# Designing a minibinder against a DUF3823 domain-containing protein from Prevotellaceae

Target sequence: MKKLFYHILFASLLVTGFASCGYDNFDEPESMLSGNVQYNGQNMQLQGSGGSIQLQAYQTGYELKSPITIYVNQDGHFSARLFNGHYKLVTKDNNGPWVNNRDTIEVDIKGNTEVNIPVTPYFLLSDYNCTLSGNRLTASFKIQQIVTPATLSYATICIGRTSIVDEQNNAFQIRLNASALTMGANSFSFTLTDEQKKAISGAAKLTARVGLRTVDADKSVYTHIVTLAE

Starting binder sequence: MFEIEIYDKDGNLVSKIVRDELNEADDYYYADGKITDLDGNEYPFTVYVRRRGDKYVIIGYSFENLDDYEVKVKKI

The predicted pose of the binder on its target:
Amino acid sequence: MKKLFYHILFASLLVTGFASCGYDNFDEPESMLSGNVQYNGQNMQLQGSGGSIQLQAYQTGYELKSPITIYVNQDGHFSARLFNGHYKLVTKDNNGPWVNNRDTIEVDIKGNTEVNIPVTPYFLLSDYNCTLSGNRLTASFKIQQIVTPATLSYATICIGRTSIVDEQNNAFQIRLNASALTMGANSFSFTLTDEQKKAISGAAKLTARVGLRTVDADKSVYTHIVTLAE
Amino acid sequence: MFEIEIYDKDGNLVSKIVRDELNEADDYYYADGKITDLDGNEYPFTVYVRRRGDKYVIIGYSFENLDDYEVKVKKI
Repeated sequence: MKKLFYHILFASLLVTGFASCGYDNFDEPESMLSGNVQYNGQNMQLQGSGGSIQLQAYQTGYELKSPITIYVNQDGHFSARLFNGHYKLVTKDNNGPWVNNRDTIEVDIKGNTEVNIPVTPYFLLSDYNCTLSGNRLTASFKIQQIVTPATLSYATICIGRTSIVDEQNNAFQIRLNASALTMGANSFSFTLTDEQKKAISGAAKLTARVGLRTVDADKSVYTHIVTLAE
Repeated sequence: MFEIEIYDKDGNLVSKIVRDELNEADDYYYADGKITDLDGNEYPFTVYVRRRGDKYVIIGYSFENLDDYEVKVKKI
């Protein structure tokens, strides 16, 4: 009785398996690898446009020697569909607003798997506030240095028309030289130019971020995104 | 040749890659594409493929918010 039940169940699973595999000449990965790029358990806020921040996955104990690229979004989250197996994960070489580190994190993927990737940023931004009232744009933020020595290059106030906003994808930006920046609290106020007003005219929503570029890295670190009230 | 279709959770087609040609790396092939959301934001999409005999195996893929999408692969 139990053996007959298992044979019937086994045959049903085989039929399901055939329907999912053979017709299209493709085998597909079933597992989701996901996680966050973090400092001290907090997600990094990043340039989200253009695939700018990447991880690399190397499958060990398999024929694959070249890495699989994993894209990281502006909130530091990443996801990939991979076969079960043993992988080494690493940030792309010299990529991101953090100290370059090619030490890998090993992960066994067996079903859906979550792993976080720790990084050490040169700087962080906090206490972000941004308002637009009439033609007056006000931005405030706090700069914290994490790595010493490190040299600021500039900050960028980015105003966008979508949920993805950074110094590569925006309606307009205002560049602030390092000489205008202070460790700790910063506050700036601007009257929008006619060109800037035109760039945001008719937008369904407006978004804002500030990016901070260090000389030491290829990308800025960012504030969280803010939706502006008009 | 194959075709890769990406659908949102509502079943709308949001991206299609029709590749009669793959980019070659050391031990796999890959195809690049973009996903455009309803707000017009573009996200990179890369799929990695190996040849195993006369079959293709999708060895992995990545893009932002992957769990909001469904990926279908069709032989052409």

All structures here are computed, and every effect on binding is a computational call drawn from how a structure prediction model scored the interface; nothing was measured.

## The loop at 66 and the loop at 10

The first mutant carried L66D, and its predicted affinity rose sharply over the starting design. Position 66 lies in a binder loop. The leucine had rested against the target's M32, S79 and A80, with its own backbone hydrogen-bonded to S79. The aspartate instead formed hydrogen bonds with the target's N73, H77 and S79, including one from its side chain to the backbone of S79, and it also lay against F78. A likely reason is that a small, charged side chain suits this polar patch better than a greasy one. L66D was carried forward as the best design so far.

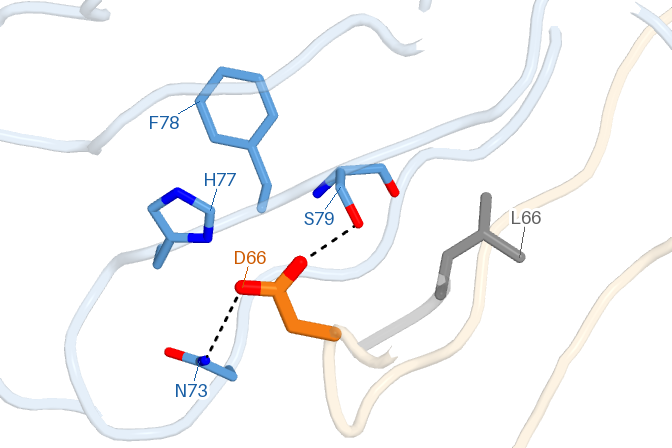
Close-up of L66D with the target's N73, H77, F78 and S79; the old side chain is gray, the new one orange and the target's residues blue. The close-ups each come from a single predicted structure, whose polar contacts are dashed; the discussion ignores those that don't recur across predictions.

D10G came next, in another binder loop, and the prediction hardly moved. Neither the aspartate nor the glycine had a steady contact with the target, which probably explains the flat result. The best design so far kept D10.

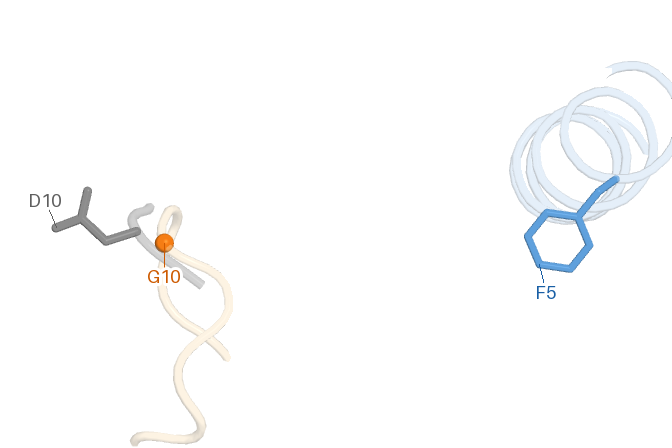
Close-up of D10G with the target's F5.

## The loops at 26–27 and 64

The next mutant combined D26E and E64F, and it fell far behind in the prediction. Both positions are in binder loops. At 26, the longer acid gained contact with the target's K65, a lysine. At 64, the glutamate had reached over the target's G48, S49 and Y71, and its side chain had hydrogen-bonded to the backbone of G50 and G51. Phenylalanine kept only G48 and added N73. The loss of those hydrogen bonds, which a phenylalanine side chain cannot replace, may account for much of the drop, though the two mutations were not separated here. Neither was kept.

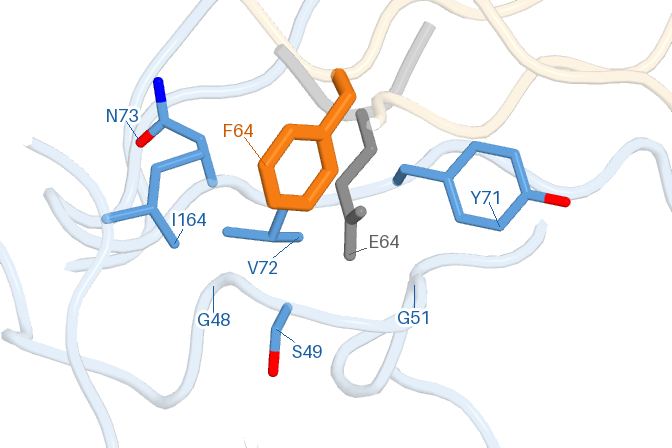
Close-up of E64F with the target's G48, S49, G51, Y71, V72, N73 and I164.

With D27E, the modelled interface was about as good as before. The binder's D27 sat against the target's L64; the glutamate held that contact and added Y62. The charge was unchanged and the side chain only slightly longer, so a small effect is unsurprising. The best design so far kept D27.

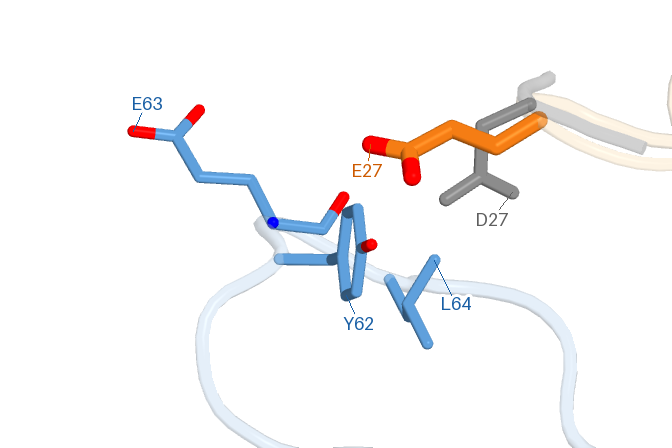
Close-up of D27E with the target's Y62, E63 and L64.

## Strand 4 at 50, strand 5 at 60

R50Y left predicted affinity roughly level. The arginine, on the binder's fourth strand, had lain against the target's Y62, while the tyrosine only grazed L64. Contact was modest in both cases, which suggests that this position carries little of the predicted binding. R50 stayed.

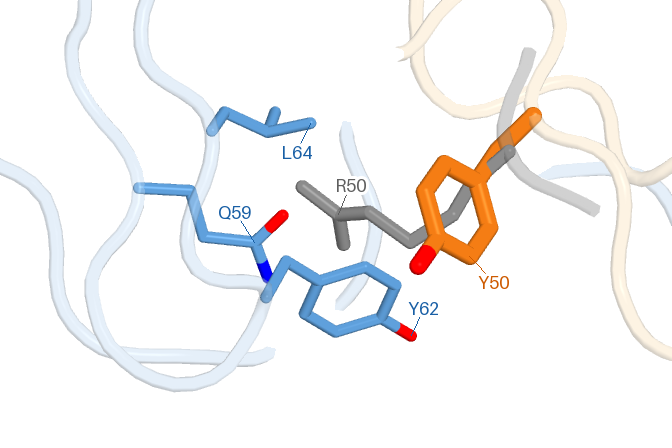
Close-up of R50Y with the target's Q59, Y62 and L64.

G60Y and E64L were then made together, and the modelled interface deteriorated badly. G60, on strand 5, had only light contact with the target's P29, R81 and L82. Tyrosine there covered much more, touching I68, T69, A80 and L82 and hydrogen-bonding to the backbone of T69. At 64, leucine found Y71, V72 and N73 but gave up the glutamate's hydrogen bonds to the backbone of G50 and G51. Losing those polar contacts is a plausible cause, but the bulky tyrosine may also have done harm, and the pair cannot tell them apart. Both mutations were dropped.

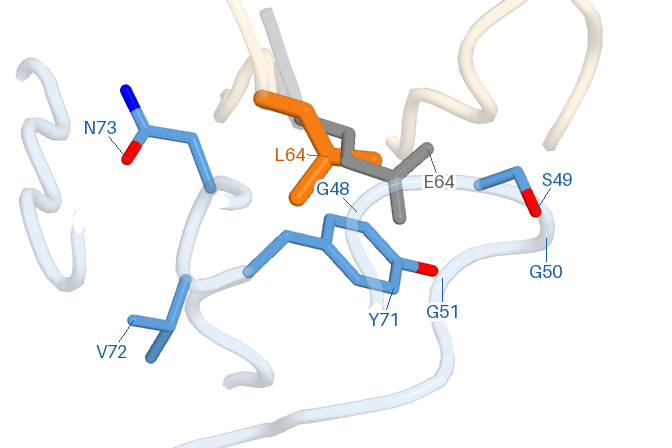
Close-up of E64L with the target's G48, S49, G50, G51, Y71, V72 and N73.

## The loop at 39, strand 5 at 57, strand 6 at 70

The mutant with D39E and K55R came out ahead in the prediction, by a clear but not dramatic margin. In the binder's loop at 39, aspartate had touched only the target's T162. Glutamate reached T162 and S163, hydrogen-bonded to S163 through both its side chain and its backbone, and formed a salt bridge with K205. The extra length of glutamate probably helps it meet that lysine. Position 55, on strand 5, had no steady target contact before or after, so its share is unknown. Both mutations became part of the best design so far.

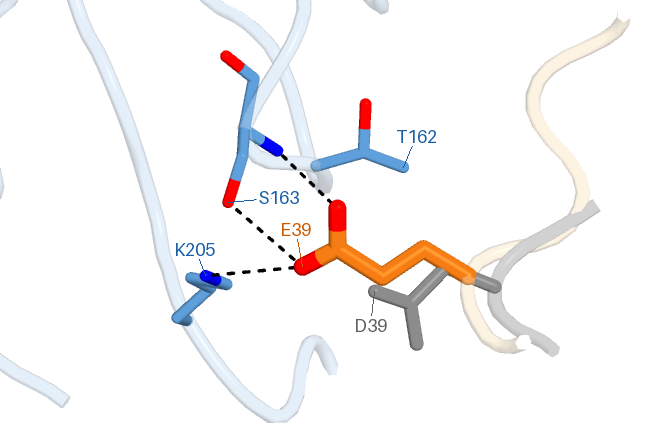
Close-up of D39E with the target's T162, S163 and K205.

V57Q and E70R, tried together, brought a further plain rise in predicted affinity. On strand 5, the binder's V57 had lain against the target's F83. Glutamine kept that contact and added a hydrogen bond from its side chain to the backbone of the target's D27. On strand 6, the binder's E70 had sat close to the target's E28, a clash of like charges; arginine removed it but ended up near the target's R81, another like charge. The new hydrogen bond and the relief at E28 could each have helped, and the credit cannot be divided. Both mutations were carried forward.

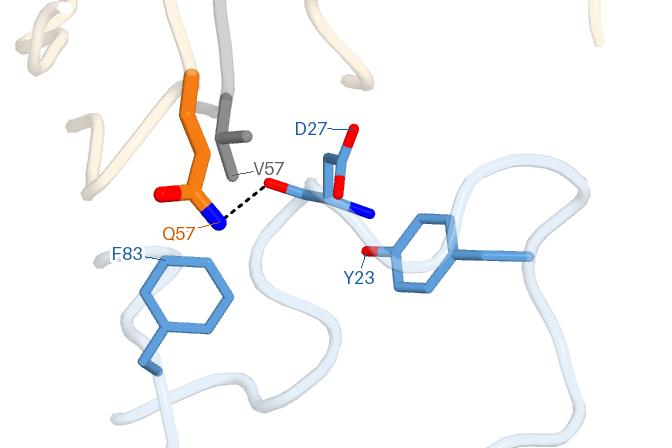
Close-up of V57Q with the target's Y23, D27 and F83.

## The loops at 27, 64 and 66, with strand 5 at 61

For D27N with E64D, predicted affinity fell, though not drastically. The binder's D27 had by now been touching the target's L64 and hydrogen-bonding to the backbone of K65 and S66; asparagine held none of this steadily. At 64, the shorter aspartate still met Y71 and the backbone of G51 but lost G48, S49 and the backbone of G50. Fewer contacts at both sites fit the decline, without showing which mattered more. The best design so far stayed as it was.

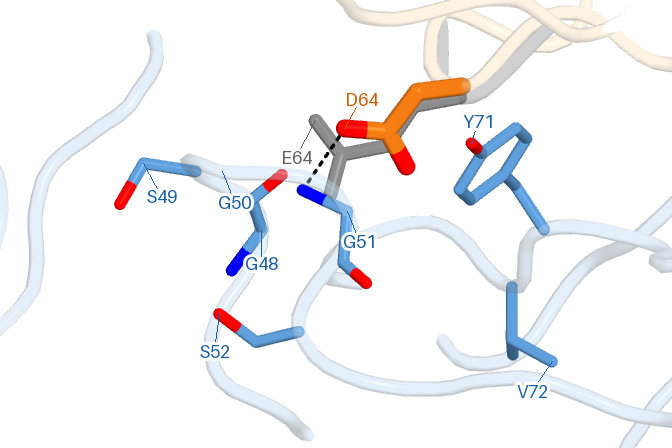
Close-up of E64D with the target's G48, S49, G50, G51, S52, Y71 and V72.

Y61V and D66P formed the next pair, and it fell far behind. On strand 5, valine preserved the backbone-to-backbone hydrogen bond with the target's R81 but lost the tyrosine side chain's contact with it. In the loop at 66, proline did little more than brush S79, where aspartate had engaged N73, H77, F78 and S79. Proline's side chain cannot form the hydrogen bonds that aspartate made, a probable contributor, although Y61V may have added to the damage. Neither mutation was kept.

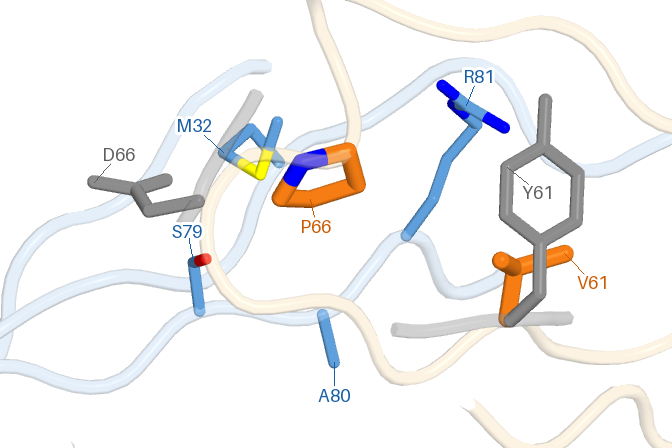
Close-up of D66P and Y61V with the target's M32, S79, A80 and R81.

## Strand 4 from 41 to 52, with positions 28 and 62

P44N and R52K made almost no difference to the prediction. Both sit on the binder's fourth strand. P44 had rested on the target's G50 and Y71; asparagine rested on G51 and Y71, much the same footing. R52 had no steady target contact, and nor did lysine. With so little changed at either site, a level result is reasonable. P44 and R52 remained.

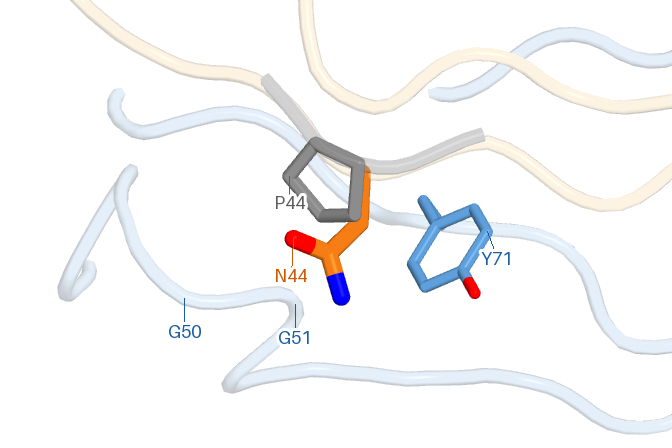
Close-up of P44N with the target's G50, G51 and Y71.

Y28L and N41I also came out level with the best design so far. In its loop, the binder's Y28 had touched the target's S66 and P67 and hydrogen-bonded to the backbone of P67; leucine touched L64 and S66 without that bond. On strand 4, N41 had hydrogen-bonded to T162 and N169 and lain against T162 and I164. Isoleucine kept only the T162 and I164 contacts. The lost hydrogen bonds might have been expected to cost something, and the contacts do not clearly explain why they didn't. The pair was not adopted.

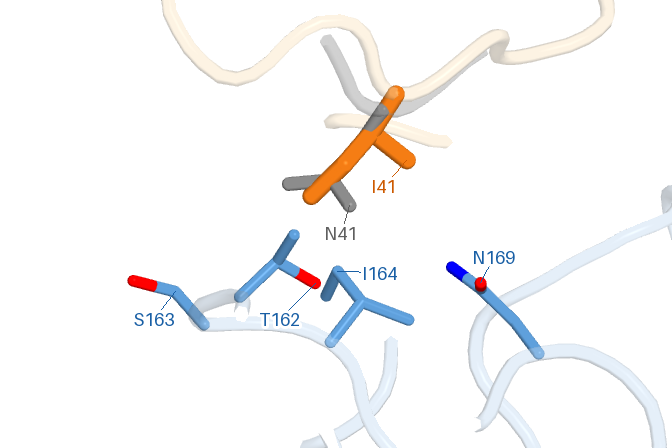
Close-up of N41I with the target's T162, S163, I164 and N169.

Y48L and S62K together sent predicted affinity down steeply, and the binder shifted its modelled position on the target. On strand 4, Y48 had lain against the target's I68 and T69 and hydrogen-bonded to T69, both side chain and backbone; leucine kept only I68. On strand 5, S62 had sat against I70 and A80, with its side chain hydrogen-bonded to the backbone of Y71 and S79. Lysine's remaining hydrogen bonds, to S79, came from its own backbone. A long, charged lysine probably fits poorly where a small serine sat, but the loss of the tyrosine is an equally open explanation. Both original residues stayed.

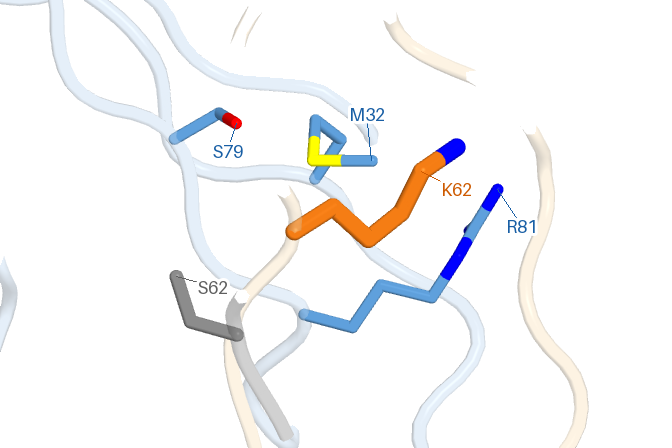
Close-up of S62K with the target's M32, S79 and R81.

## Strand 5 at 60, strand 4 at 44–45, and positions 55 and 70

G60A, a mutation on strand 5, had next to no effect in the prediction. The glycine had only skimmed the target's P29, R81 and L82, and the alanine settled against I68. One added methyl group is a small change, in keeping with the result. G60 was retained.

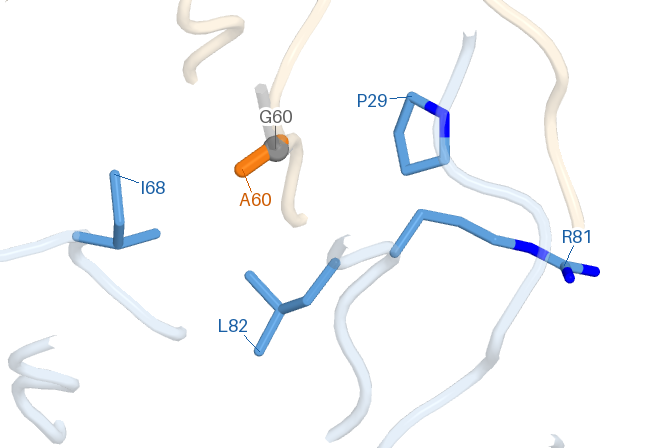
Close-up of G60A with the target's P29, I68, R81 and L82.

F45W with R70Q gave a modelled interface of about the same quality. On strand 4, both phenylalanine and tryptophan made only faint contact with the target's Y71. On strand 6, glutamine took away the positive charge near the target's R81 but found no steady partner of its own. Relieving that like charge brought no visible gain, perhaps because the two were never in close contact. F45 and R70 were kept.

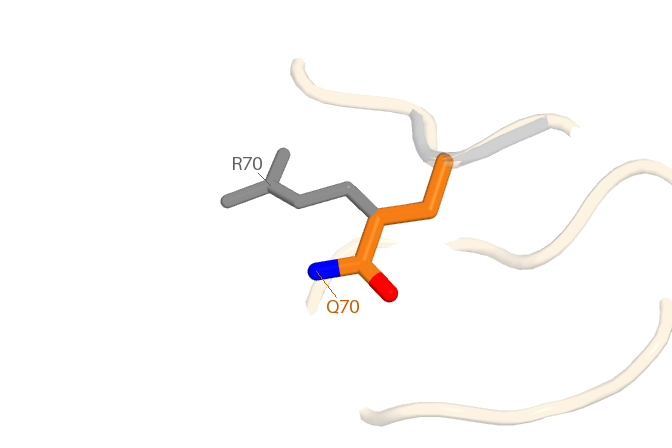
Close-up of R70Q, where no target residue is close enough to be drawn.

P44L and R55H likewise left predicted affinity where it was. Leucine at 44 held the target's G50 and Y71 and added G51, so its footing was close to that of proline. On strand 5, R55 had touched nothing steadily, while histidine met the target's D24. Neither new contact appears to count for much. The best design so far was unchanged.

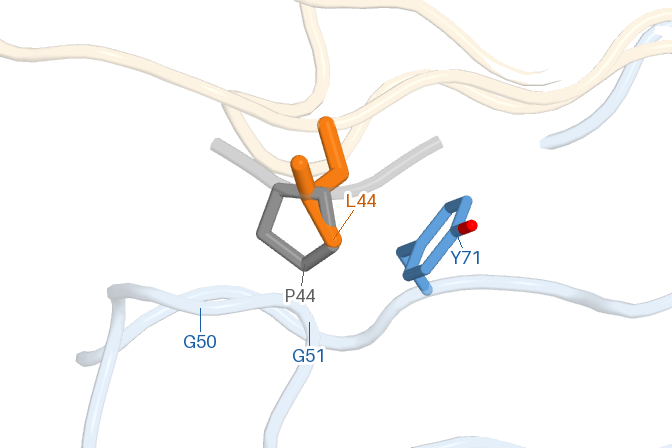
Close-up of P44L with the target's G50, G51 and Y71.

## The loop at 26, and strand 5 at 61–62

D26E on its own proved neutral in the prediction. The aspartate had lain against the target's K65, whereas the glutamate made only slight contact with S66. The charge was the same, and the contact was small either way. This also makes it more likely that E64F, rather than D26E, caused most of the loss when those two were paired, although the surrounding design had changed since. D26 stayed.

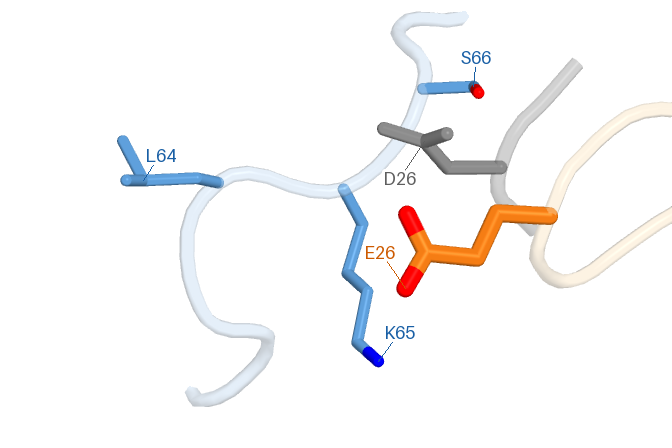
Close-up of D26E with the target's L64, K65 and S66.

Y61R and S62D were made together, and the result was far behind the best design so far, with the modelled binding position shifting again. Arginine at 61 kept the backbone pairing with the target's R81 and still touched it, but placed two positive charges close together. Aspartate at 62 kept contact with I70 and the hydrogen bond to the backbone of Y71, but lost A80 and the bond to the backbone of S79. Charge repulsion at R81 is a likely factor, though S62D may share the blame. Neither mutation was adopted.

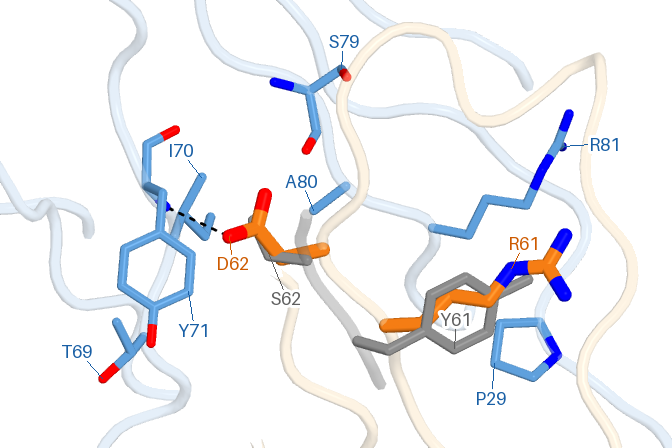
Close-up of S62D and Y61R with the target's P29, T69, I70, Y71, S79, A80 and R81.

## The best design

The best design overall carries L66D, D39E, K55R, V57Q and E70R. It is predicted to bind far better than the starting design, and its modelled interface is a confident one.

Best binder sequence: MFEIEIYDKDGNLVSKIVRDELNEADDYYYADGKITDLEGNEYPFTVYVRRRGDRYQIIGYSFENDDDYRVKVKKI

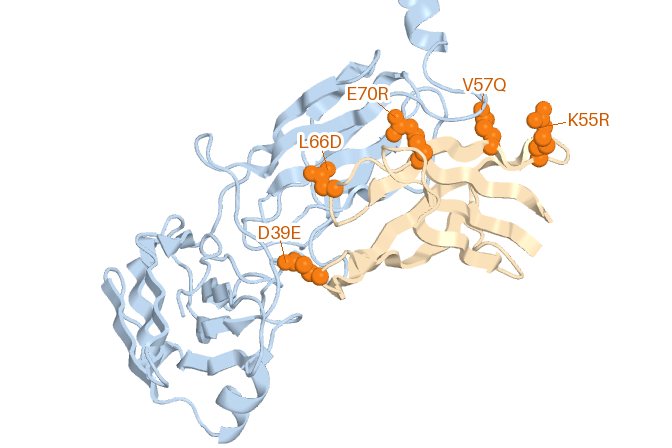
The whole final complex, with the target pale blue, the binder pale orange and the side chains that differ from the start shown as orange spheres.

## What this target wants from a binder

The predictions favor a small acid at binder position 66, facing the target's N73, H77 and S79. Aspartate beat leucine there on its own, and proline appeared only in a mutant that fared badly.

At 64, they favor glutamate, whose side chain reaches the backbone of the target's G50 and G51. Phenylalanine, leucine and aspartate all came with losses, always beside a second mutation. At 39, glutamate looks well matched to S163 and K205, and at 57 glutamine can add a hydrogen bond while still touching F83; both gains arrived in pairs.

On the central strands, the safer course is to keep Y48, Y61 and S62. Every mutant that changed them lost heavily, but never through a single mutation, so the weight of each is uncertain. Added positive charge near the target's R81 deserves caution at 61, though arginine at 70 was tolerated.

An acid at 27 seems useful: glutamate matched aspartate, while asparagine appeared in a weaker pair. Positions 10, 26 and 50 each accepted the one substitution tried alone. Position 60 accepted alanine, but tyrosine there came with a large loss. Changes at 28, 41, 44, 45 and 52 were neutral within their pairs, which could hide small effects that cancel.